# A nanobody against a nucleotidyltransferase domain: side-chain changes at the interface

The surface covered by the binder joined two kinds of ground: a helical face with exposed tyrosines and acidic residues, and a neighboring strand edge lined with aliphatic side chains. It belonged to a bacterial polymerase beta nucleotidyltransferase domain-containing protein. The binder was a nanobody of 121 residues, numbered sequentially. All structures and binding effects described here were computed by a structure prediction model; they are presumably reasonable guesses, not measurements.

Target sequence: MNSVQNEPLLILEKLKKLNLYKVILFGSFAYGQPDKDSDVDLIVITDDTYFPKNYQEKSDLYLKVSDKLTDMAGKIPIDLIVYTKSMYEQFVQAGSLFSREISENGVVLYEKDHEGMAGQSQ

Starting binder sequence: QVQLVESGGGLVQAGGSLRLSCAASGFTSSIIRMAWYRQAPGKEREWVAAIDVVSGSIRYADSVKGRFTISRDNAKNTVYLQMNSLKPEDTAVYYCNVLLLGRGLSQEQYWGQGTQVTVSA

Backbone model:
Amino acid sequence: MNSVQNEPLLILEKLKKLNLYKVILFGSFAYGQPDKDSDVDLIVITDDTYFPKNYQEKSDLYLKVSDKLTDMAGKIPIDLIVYTKSMYEQFVQAGSLFSREISENGVVLYEKDHEGMAGQSQ
Amino acid sequence: QVQLVESGGGLVQAGGSLRLSCAASGFTSSIIRMAWYRQAPGKEREWVAAIDVVSGSIRYADSVKGRFTISRDNAKNTVYLQMNSLKPEDTAVYYCNVLLLGRGLSQEQYWGQGTQVTVSA
Repeated sequence: MNSVQNEPLLILEKLKKLNLYKVILFGSFAYGQPDKDSDVDLIVITDDTYFPKNYQEKSDLYLKVSDKLTDMAGKIPIDLIVYTKSMYEQFVQAGSLFSREISENGVVLYEKDHEGMAGQSQ
Repeated sequence: QVQLVESGGGLVQAGGSLRLSCAASGFTSSIIRMAWYRQAPGKEREWVAAIDVVSGSIRYADSVKGRFTISRDNAKNTVYLQMNSLKPEDTAVYYCNVLLLGRGLSQEQYWGQGTQVTVSA
């Protein structure tokens, strides 16, 4: 068992009861050389079509995902970004350096219409 | 500068009680969750309890449920852990953890330096 190679999949397993649109791995675990202190960098996209407009909605959205990872966060450093589907579409449209990195090099660990897909973007 | 100040650890006999506290200050974003973790010698750090700041929702690890109580002082951004019916197995360094919601819904996480709890038989 190689726990370093399996860490993103272990995290995904904790999230499987959520109504997710897509989960994208980026950073050193996706396209670098992770070491024992490297964060697992994830974008988790929920299957929701709203934009959070206040502190409560932002908190609720983030914690919906983060609360599934509470115990794991004590064991593995996780860098978590949470978007709704609407936020993700806007993120991609923005064309920032980061959004281009995600679109070009991110590894899709889960996609609703393609369940179980774990490939690299080419 | 974010600071987490933990206190309340010590040596106590089995069956005894301790109350831990953690005061958070210096943050520029809103705290959305406060939590306690612990790490026994030779073990991985494990989650103990958490409180969601906005909803007030509280969760406990099964190993402490019914014995430990997490609470928060809303006015001071201080989280407490009341530990009753302590067992030698509860011996660990206890860490305060706060989760802040940053710009773009990215997280900012901070850890205290820990406070030692030792429960003698």

In the starting model, the binder's first loop (CDR1) placed Ile32 against target Tyr55, Ser59, Tyr62 and Leu63, while binder Arg33 and, from CDR2, Arg59 both paired with target Asp67. The third loop (CDR3) laid Leu101 and Leu105 on the target's Lys58, with Gln107 at Tyr62. Framework residues Tyr37, Glu44, Arg45 and Trp47 bordered the site near target residues 70 to 75. This design was the first current lead.

## 1. p.Ile32Arg, p.Gly104Trp and p.Leu105Gln

Ile32 sat in a largely nonpolar pocket made by target Tyr55, Ser59, Tyr62 and Leu63. In CDR3, Gly104 lay near target Ile81 and Tyr83, and Leu105 rested on Lys58 and Met87. The combination was predicted to be severely harmful, and the starting design remained the current lead. The model found no dependable placement for the complex, so no new contacts could be read. Burying a charged arginine among nonpolar groups may have contributed, but the three changes were not separated.

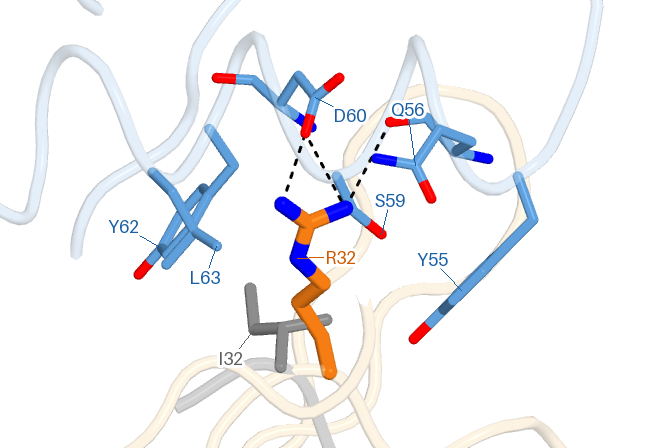
Close-up of p.Ile32Arg, with target residues Tyr55, Ser59, Tyr62 and Leu63 among those drawn. Each close-up shows one of several predicted models, with close polar atoms joined by dashes; a bond that most other predictions lack is treated as absent in the text.

## 2. p.Arg59Glu and p.Ser106Asp

Arg59 formed a salt bridge with target Asp67 and a hydrogen bond to Thr70; Ser106, in CDR3, only grazed target Leu80. Exchanging both for acids was predicted to be strongly harmful, so the starting design was kept. Again the model offered no trustworthy pose. Glutamate at 59 would have set like charge against Asp67, a likely but unisolated cause.

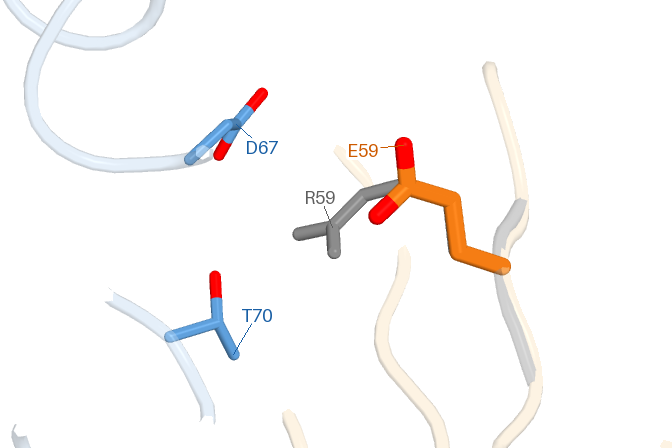
Close-up of p.Arg59Glu, laid onto the earlier design's pose, with target residues Asp67 and Thr70.

## 3. p.Ser30Leu and p.Arg33His

Both changes fell in CDR1. Ser30 touched target Tyr55, whereas Arg33 lay on Leu63, hydrogen-bonded to Ser66 and Thr70, and paired with Asp67. The pair was predicted to be severely harmful, and the current lead did not change. No reliable contacts emerged for either new residue. Histidine is shorter than arginine and often uncharged, so a weaker hold on Asp67 is a plausible reason.

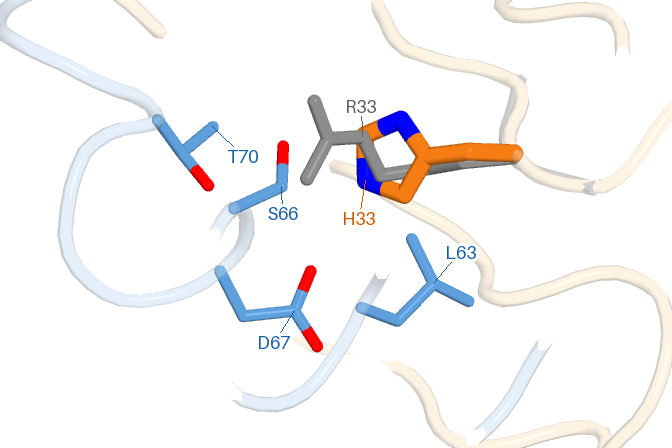
Close-up of p.Arg33His, laid onto the earlier design's pose, with target residues Leu63, Ser66, Asp67 and Thr70.

## 4. p.Leu101Val, p.Ser106Phe and p.Gln107Phe

This trial altered three CDR3 positions. Leu101 covered target Lys58 and Tyr62, Ser106 lay close to Leu80, and the Gln107 side chain hydrogen-bonded to Tyr62 and to the backbone of Ile78. A strongly harmful effect was predicted, leaving the starting design in place. The interface could not be modelled with confidence. Phenylalanine at 107 cannot replace glutamine's side-chain hydrogen bonds, though the other changes may have mattered as much.

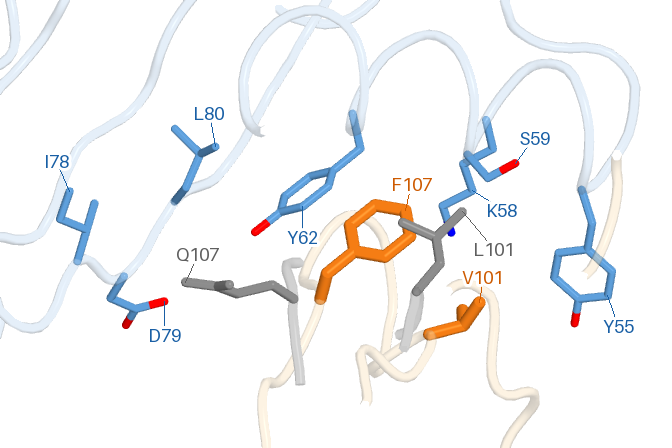
Close-up of p.Leu101Val and p.Gln107Phe, with target residues Lys58, Tyr62, Ile78 and Leu80 among those drawn.

## 5. p.Leu105Phe and p.Ser106Gly

Leu105 rested on target Lys58 and Met87, and its neighbor Ser106 skimmed Leu80. Together the changes were predicted to be harmful, though less drastically than those before, and the starting design stayed the current lead. Phe105 now only brushed Ile81, while Gly106 stayed near Leu80 and Ile81. Leu101 gained contact with Tyr55, but Trp47 lost its backbone hydrogen bond to Asp71. The larger, rigid aromatic ring probably did not fit where leucine had.

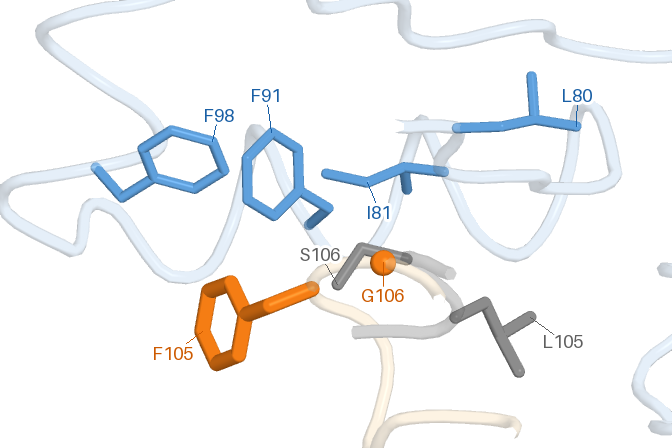
Close-up of p.Leu105Phe and p.Ser106Gly, with the old binder laid onto the new pose and target residues Leu80, Ile81, Phe91 and Phe98.

## 6. p.Leu101Tyr and p.Gln107Phe

Leu101, on target Lys58 and Tyr62, became tyrosine, and Gln107, with its hydrogen bonds to Tyr62 and the Ile78 backbone, again became phenylalanine. The prediction was severely harmful; the starting design was retained. No confident arrangement was available to show where the two rings went. Two bulky aromatics may have been too much for this part of the site, but neither was tested alone.

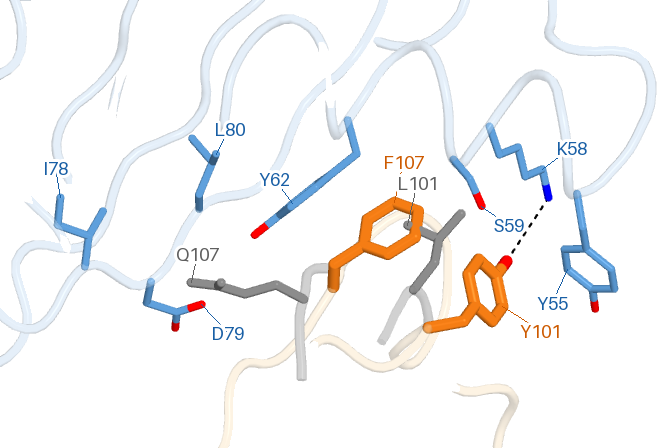
Close-up of p.Leu101Tyr and p.Gln107Phe, with target residues Lys58, Tyr62, Ile78 and Leu80 among those drawn.

## 7. p.Asp52Pro, p.Ser106Lys and p.Gln107Met

Asp52, in CDR2, touched target Leu63 but put its negative charge near Asp67. Ser106 lay by Leu80, and Gln107 hydrogen-bonded to Tyr62 and the Ile78 backbone. This set was predicted to be helpful and became the current lead. Met107 kept its place on Tyr62 and formed a backbone-to-backbone hydrogen bond with Leu80; Lys106 came near Asp79, Leu80 and Ile81. Arg33 lost its salt bridge with Asp67. Removing the like charge at 52 may have helped, but the shares of the three changes are unknown.

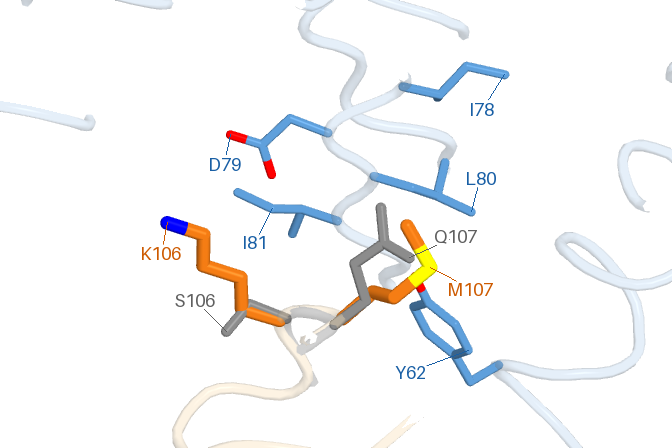
Close-up of p.Ser106Lys and p.Gln107Met, with target residues Tyr62, Ile78, Asp79, Leu80 and Ile81.

## 8. p.Ile31Leu and p.Arg59Phe

In the new lead, Ile31 gave a backbone hydrogen bond to target Tyr55, and Arg59 still held Asp67 and Thr70. The changes were predicted to be strongly harmful, and the trial 7 design was kept. Leu31 preserved its backbone bond, but Phe59 hardly met Asp67. Arg33 recovered a salt bridge with that aspartate, evidently without making up the loss. Phenylalanine's lack of charge at 59 is the likeliest reason.

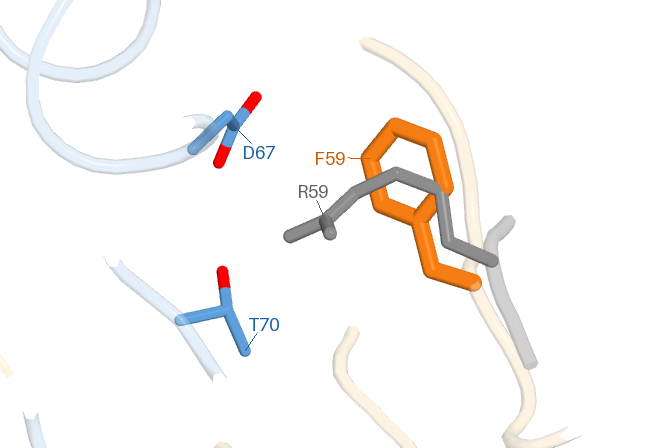
Close-up of p.Arg59Phe, with target residues Asp67 and Thr70.

## 9. p.Arg33Lys and p.Lys106Ser

Arg33 now made only light contact with target Leu63, Asp67 and Thr70, and Lys106 lay loosely by Asp79, Leu80 and Ile81. Changing both was predicted to be harmful; the trial 7 design remained the current lead. Yet Lys33 settled on Leu63 and formed a salt bridge with Asp67, while Ser106 stayed near the same residues as before. Arg45 and Trp47 lost backbone hydrogen bonds to Lys75 and Asp71. The local contacts at 33 and 106 do not explain the decline.

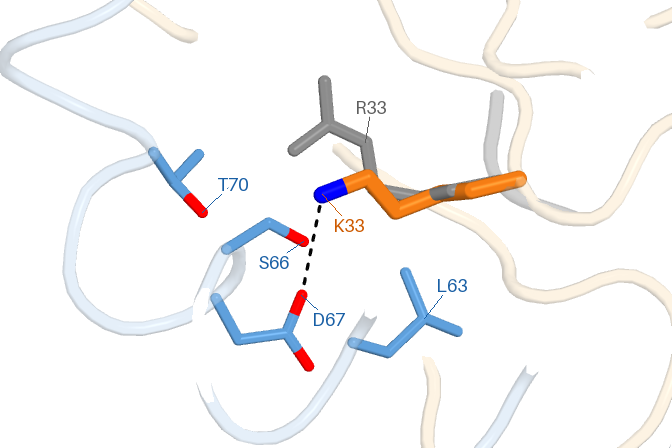
Close-up of p.Arg33Lys, with target residues Leu63, Ser66, Asp67 and Thr70.

## 10. p.Val54Gln, p.Leu105Ile and p.Lys106Asp

Val54, in CDR2, lay on target Tyr55, Gln56 and Ser59; Leu105 rested on Lys58 and Met87; Lys106 approached Asp79. The combination was predicted to be harmful, so the trial 7 design was carried on. Gln54 kept Tyr55 and Gln56, Ile105 shifted to Ile81 and Tyr83, and both Ile105 and Asp106 made backbone hydrogen bonds to Tyr62. Despite these gains, an acid at 106 near Asp79 was probably unfavorable.

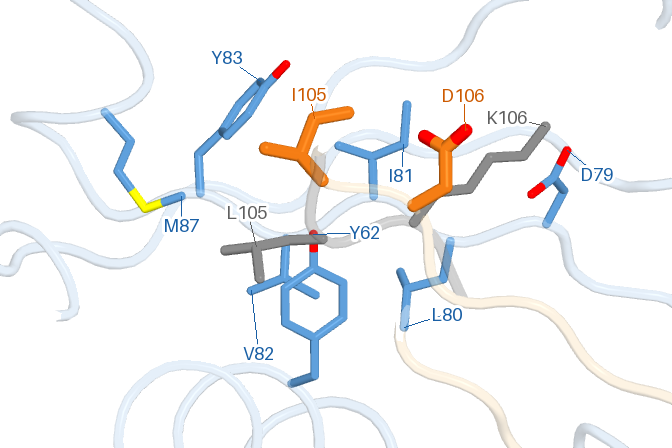
Close-up of p.Leu105Ile and p.Lys106Asp, with target residues Tyr62, Asp79, Ile81, Tyr83 and Met87 among those drawn.

## 11. p.Val54Leu and p.Gly104Ala

Val54 covered target Tyr55, Gln56 and Ser59, while Gly104 passed close to Tyr83. These two small enlargements were predicted to be helpful, and the resulting design became the current lead. Leu54 stayed on Tyr55 and Gln56, Ala104 lay near Ile81, and the unchanged Lys106 gained firmer contact with Asp79. Leucine's extra bulk may have suited the Tyr55 surface, though alanine's part cannot be excluded.

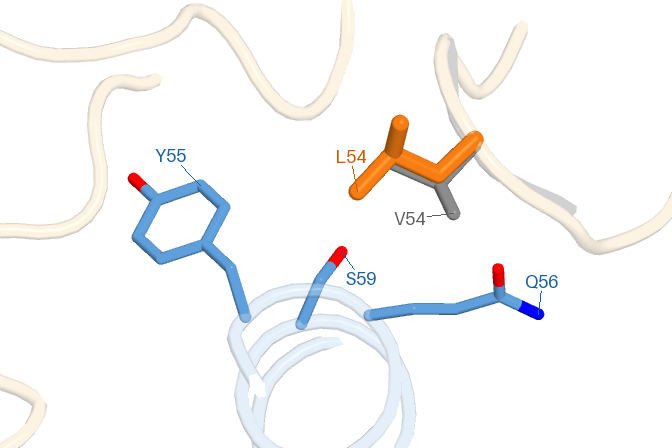
Close-up of p.Val54Leu, with target residues Tyr55, Gln56 and Ser59.

## 12. p.Ile32Phe and p.Arg33Thr

Ile32 filled the space beside target Tyr55, Ser59 and Leu63, and Arg33 stood lightly against Leu63 and Thr70. Their joint replacement was predicted to be severely harmful, and the trial 11 design was retained. The model gave no pose firm enough to interpret. Threonine removed the positive charge near Asp67, one possible reason alongside the bulkier ring at 32.

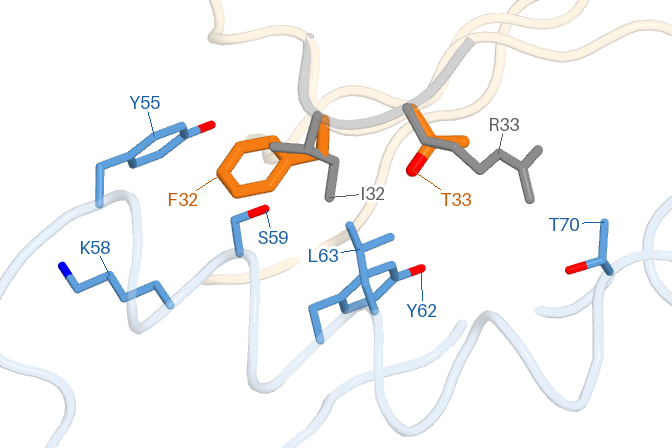
Close-up of p.Ile32Phe and p.Arg33Thr, laid onto the earlier design's pose, with target residues Tyr55, Ser59, Leu63 and Thr70 among those drawn.

## 13. p.Arg59Ser, p.Leu101Val and p.Met107Leu

Arg59 held target Asp67 and Thr70, Leu101 spanned Tyr55, Lys58 and Tyr62, and Met107 covered Tyr62 while bonding through its backbone to Leu80. A strongly harmful result was predicted, and the trial 11 design stayed the current lead. No dependable interface was returned. Serine cannot supply arginine's charge opposite Asp67, which probably contributed.

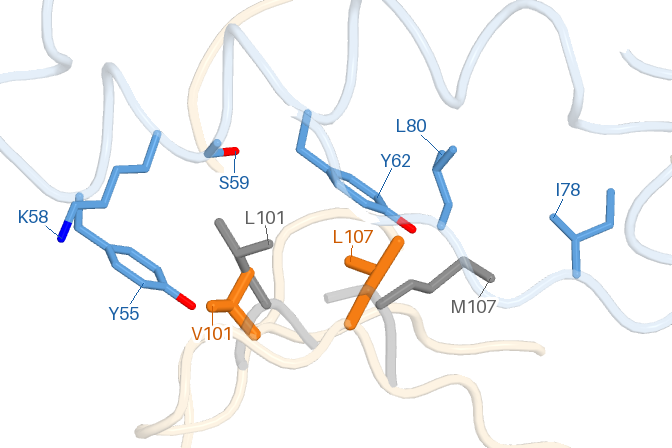
Close-up of p.Leu101Val and p.Met107Leu, laid onto the earlier design's pose, with target residues Tyr55, Lys58, Tyr62 and Leu80 among those drawn.

## 14. p.Ile32Val and p.Lys106Arg

Ile32 touched target Tyr55, Ser59 and Leu63. Lys106 now formed a salt bridge with Asp79 and lay on Ile81. The changes were predicted to be harmless, with no appreciable gain, so the trial 11 design was kept. Arg106 preserved both contacts, whereas Val32 retained only Ser59. Like charge at 106 and a similar aliphatic character at 32 plausibly account for the small effect.

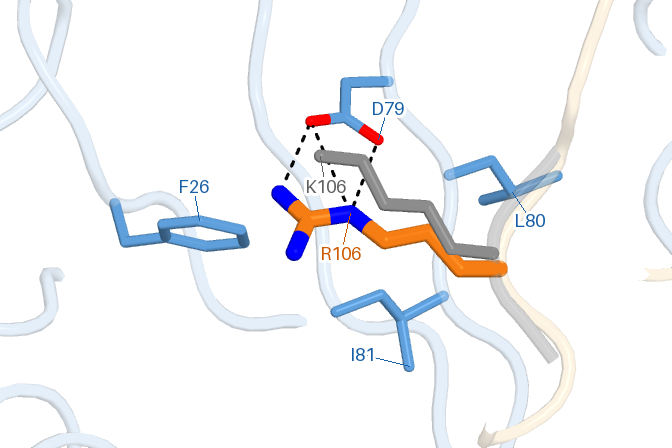
Close-up of p.Lys106Arg, with target residues Phe26, Asp79, Leu80 and Ile81.

## 15. p.Leu105Val and p.Gln109Val

Leu105 rested on target Lys58 and Met87, and Gln109, near the end of CDR3, merely neared Ala73. The pair was predicted to be severely harmful, and the trial 11 design again survived. Neither valine could be placed with confidence. Valine is smaller than leucine and may have filled the 105 site poorly, but the change at 109 clouds that reading.

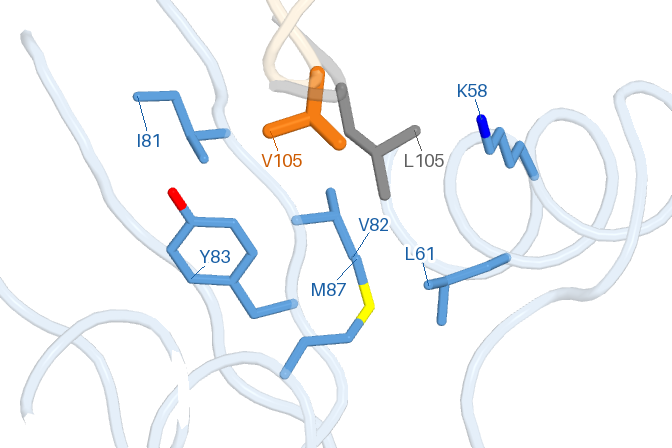
Close-up of p.Leu105Val, laid onto the earlier design's pose, with target residues Lys58, Ile81, Tyr83 and Met87 among those drawn.

## 16. p.Thr28Ile and p.Leu101Ile

Thr28, in CDR1, had no lasting contact with the target, while Leu101 lay across Tyr55, Lys58 and Tyr62. The two changes were predicted to be helpful, and their design replaced the current lead. Ile101 kept all three neighbors and added a backbone hydrogen bond to Tyr55; Ile28 still made no steady contact. Isoleucine matches leucine's bulk, which may be why it was tolerated where valine had failed in company.

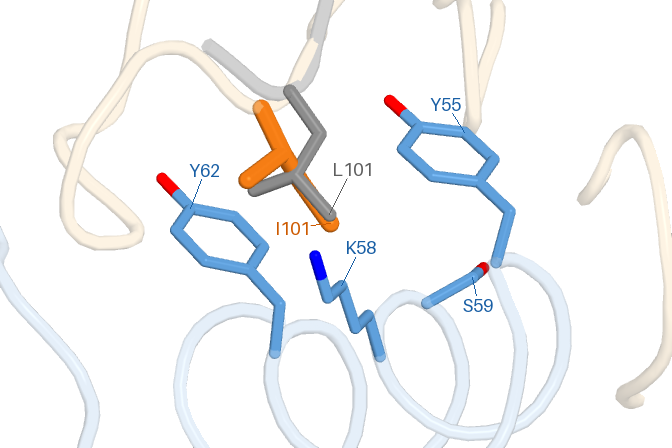
Close-up of p.Leu101Ile, with target residues Tyr55, Lys58, Ser59 and Tyr62.

## The resulting design and what the target favored

The trial 16 design was the overall best, predicted to be far better than the starting binder. It combined p.Thr28Ile, p.Asp52Pro, p.Val54Leu, p.Leu101Ile, p.Gly104Ala, p.Ser106Lys and p.Gln107Met.

Final binder sequence: QVQLVESGGGLVQAGGSLRLSCAASGFISSIIRMAWYRQAPGKEREWVAAIPVLSGSIRYADSVKGRFTISRDNAKNTVYLQMNSLKPEDTAVYYCNVLLIGRALKMEQYWGQGTQVTVSA

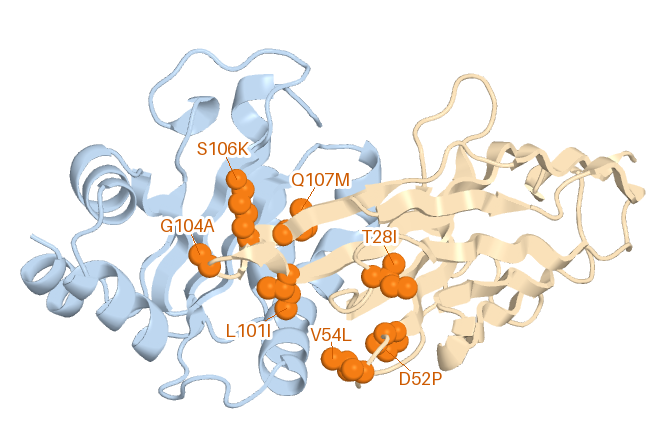
The whole final complex, with the target pale blue, the binder pale orange and the side chains that differ from the start as orange spheres.

The predictions favored a binder that matched the target's two surfaces separately. Toward Asp67 and Thr70, they favored arginine at 59: glutamate, phenylalanine and serine all accompanied severe losses, always with other changes. Arginine at 33 was also kept, although its contacts varied and lysine's local contacts looked sound.

Around Tyr55, Lys58 and Tyr62, they favored medium-sized aliphatic side chains: isoleucine or valine at 32, leucine at 54 and isoleucine at 101. Arginine or phenylalanine at 32, and valine or tyrosine at 101, appeared only in failing combinations. Leucine at 105 outlasted glutamine, phenylalanine, isoleucine and valine, so that position seemed particular about shape as well as polarity.

Along the strand, a positive residue at 106 suited Asp79, with lysine and arginine nearly equivalent, and methionine at 107 suited Tyr62 and Leu80. The predictions advised against acids at 59 and 106, and against phenylalanine at 107. Because every trial joined at least two changes, these preferences remain provisional until single changes are tested.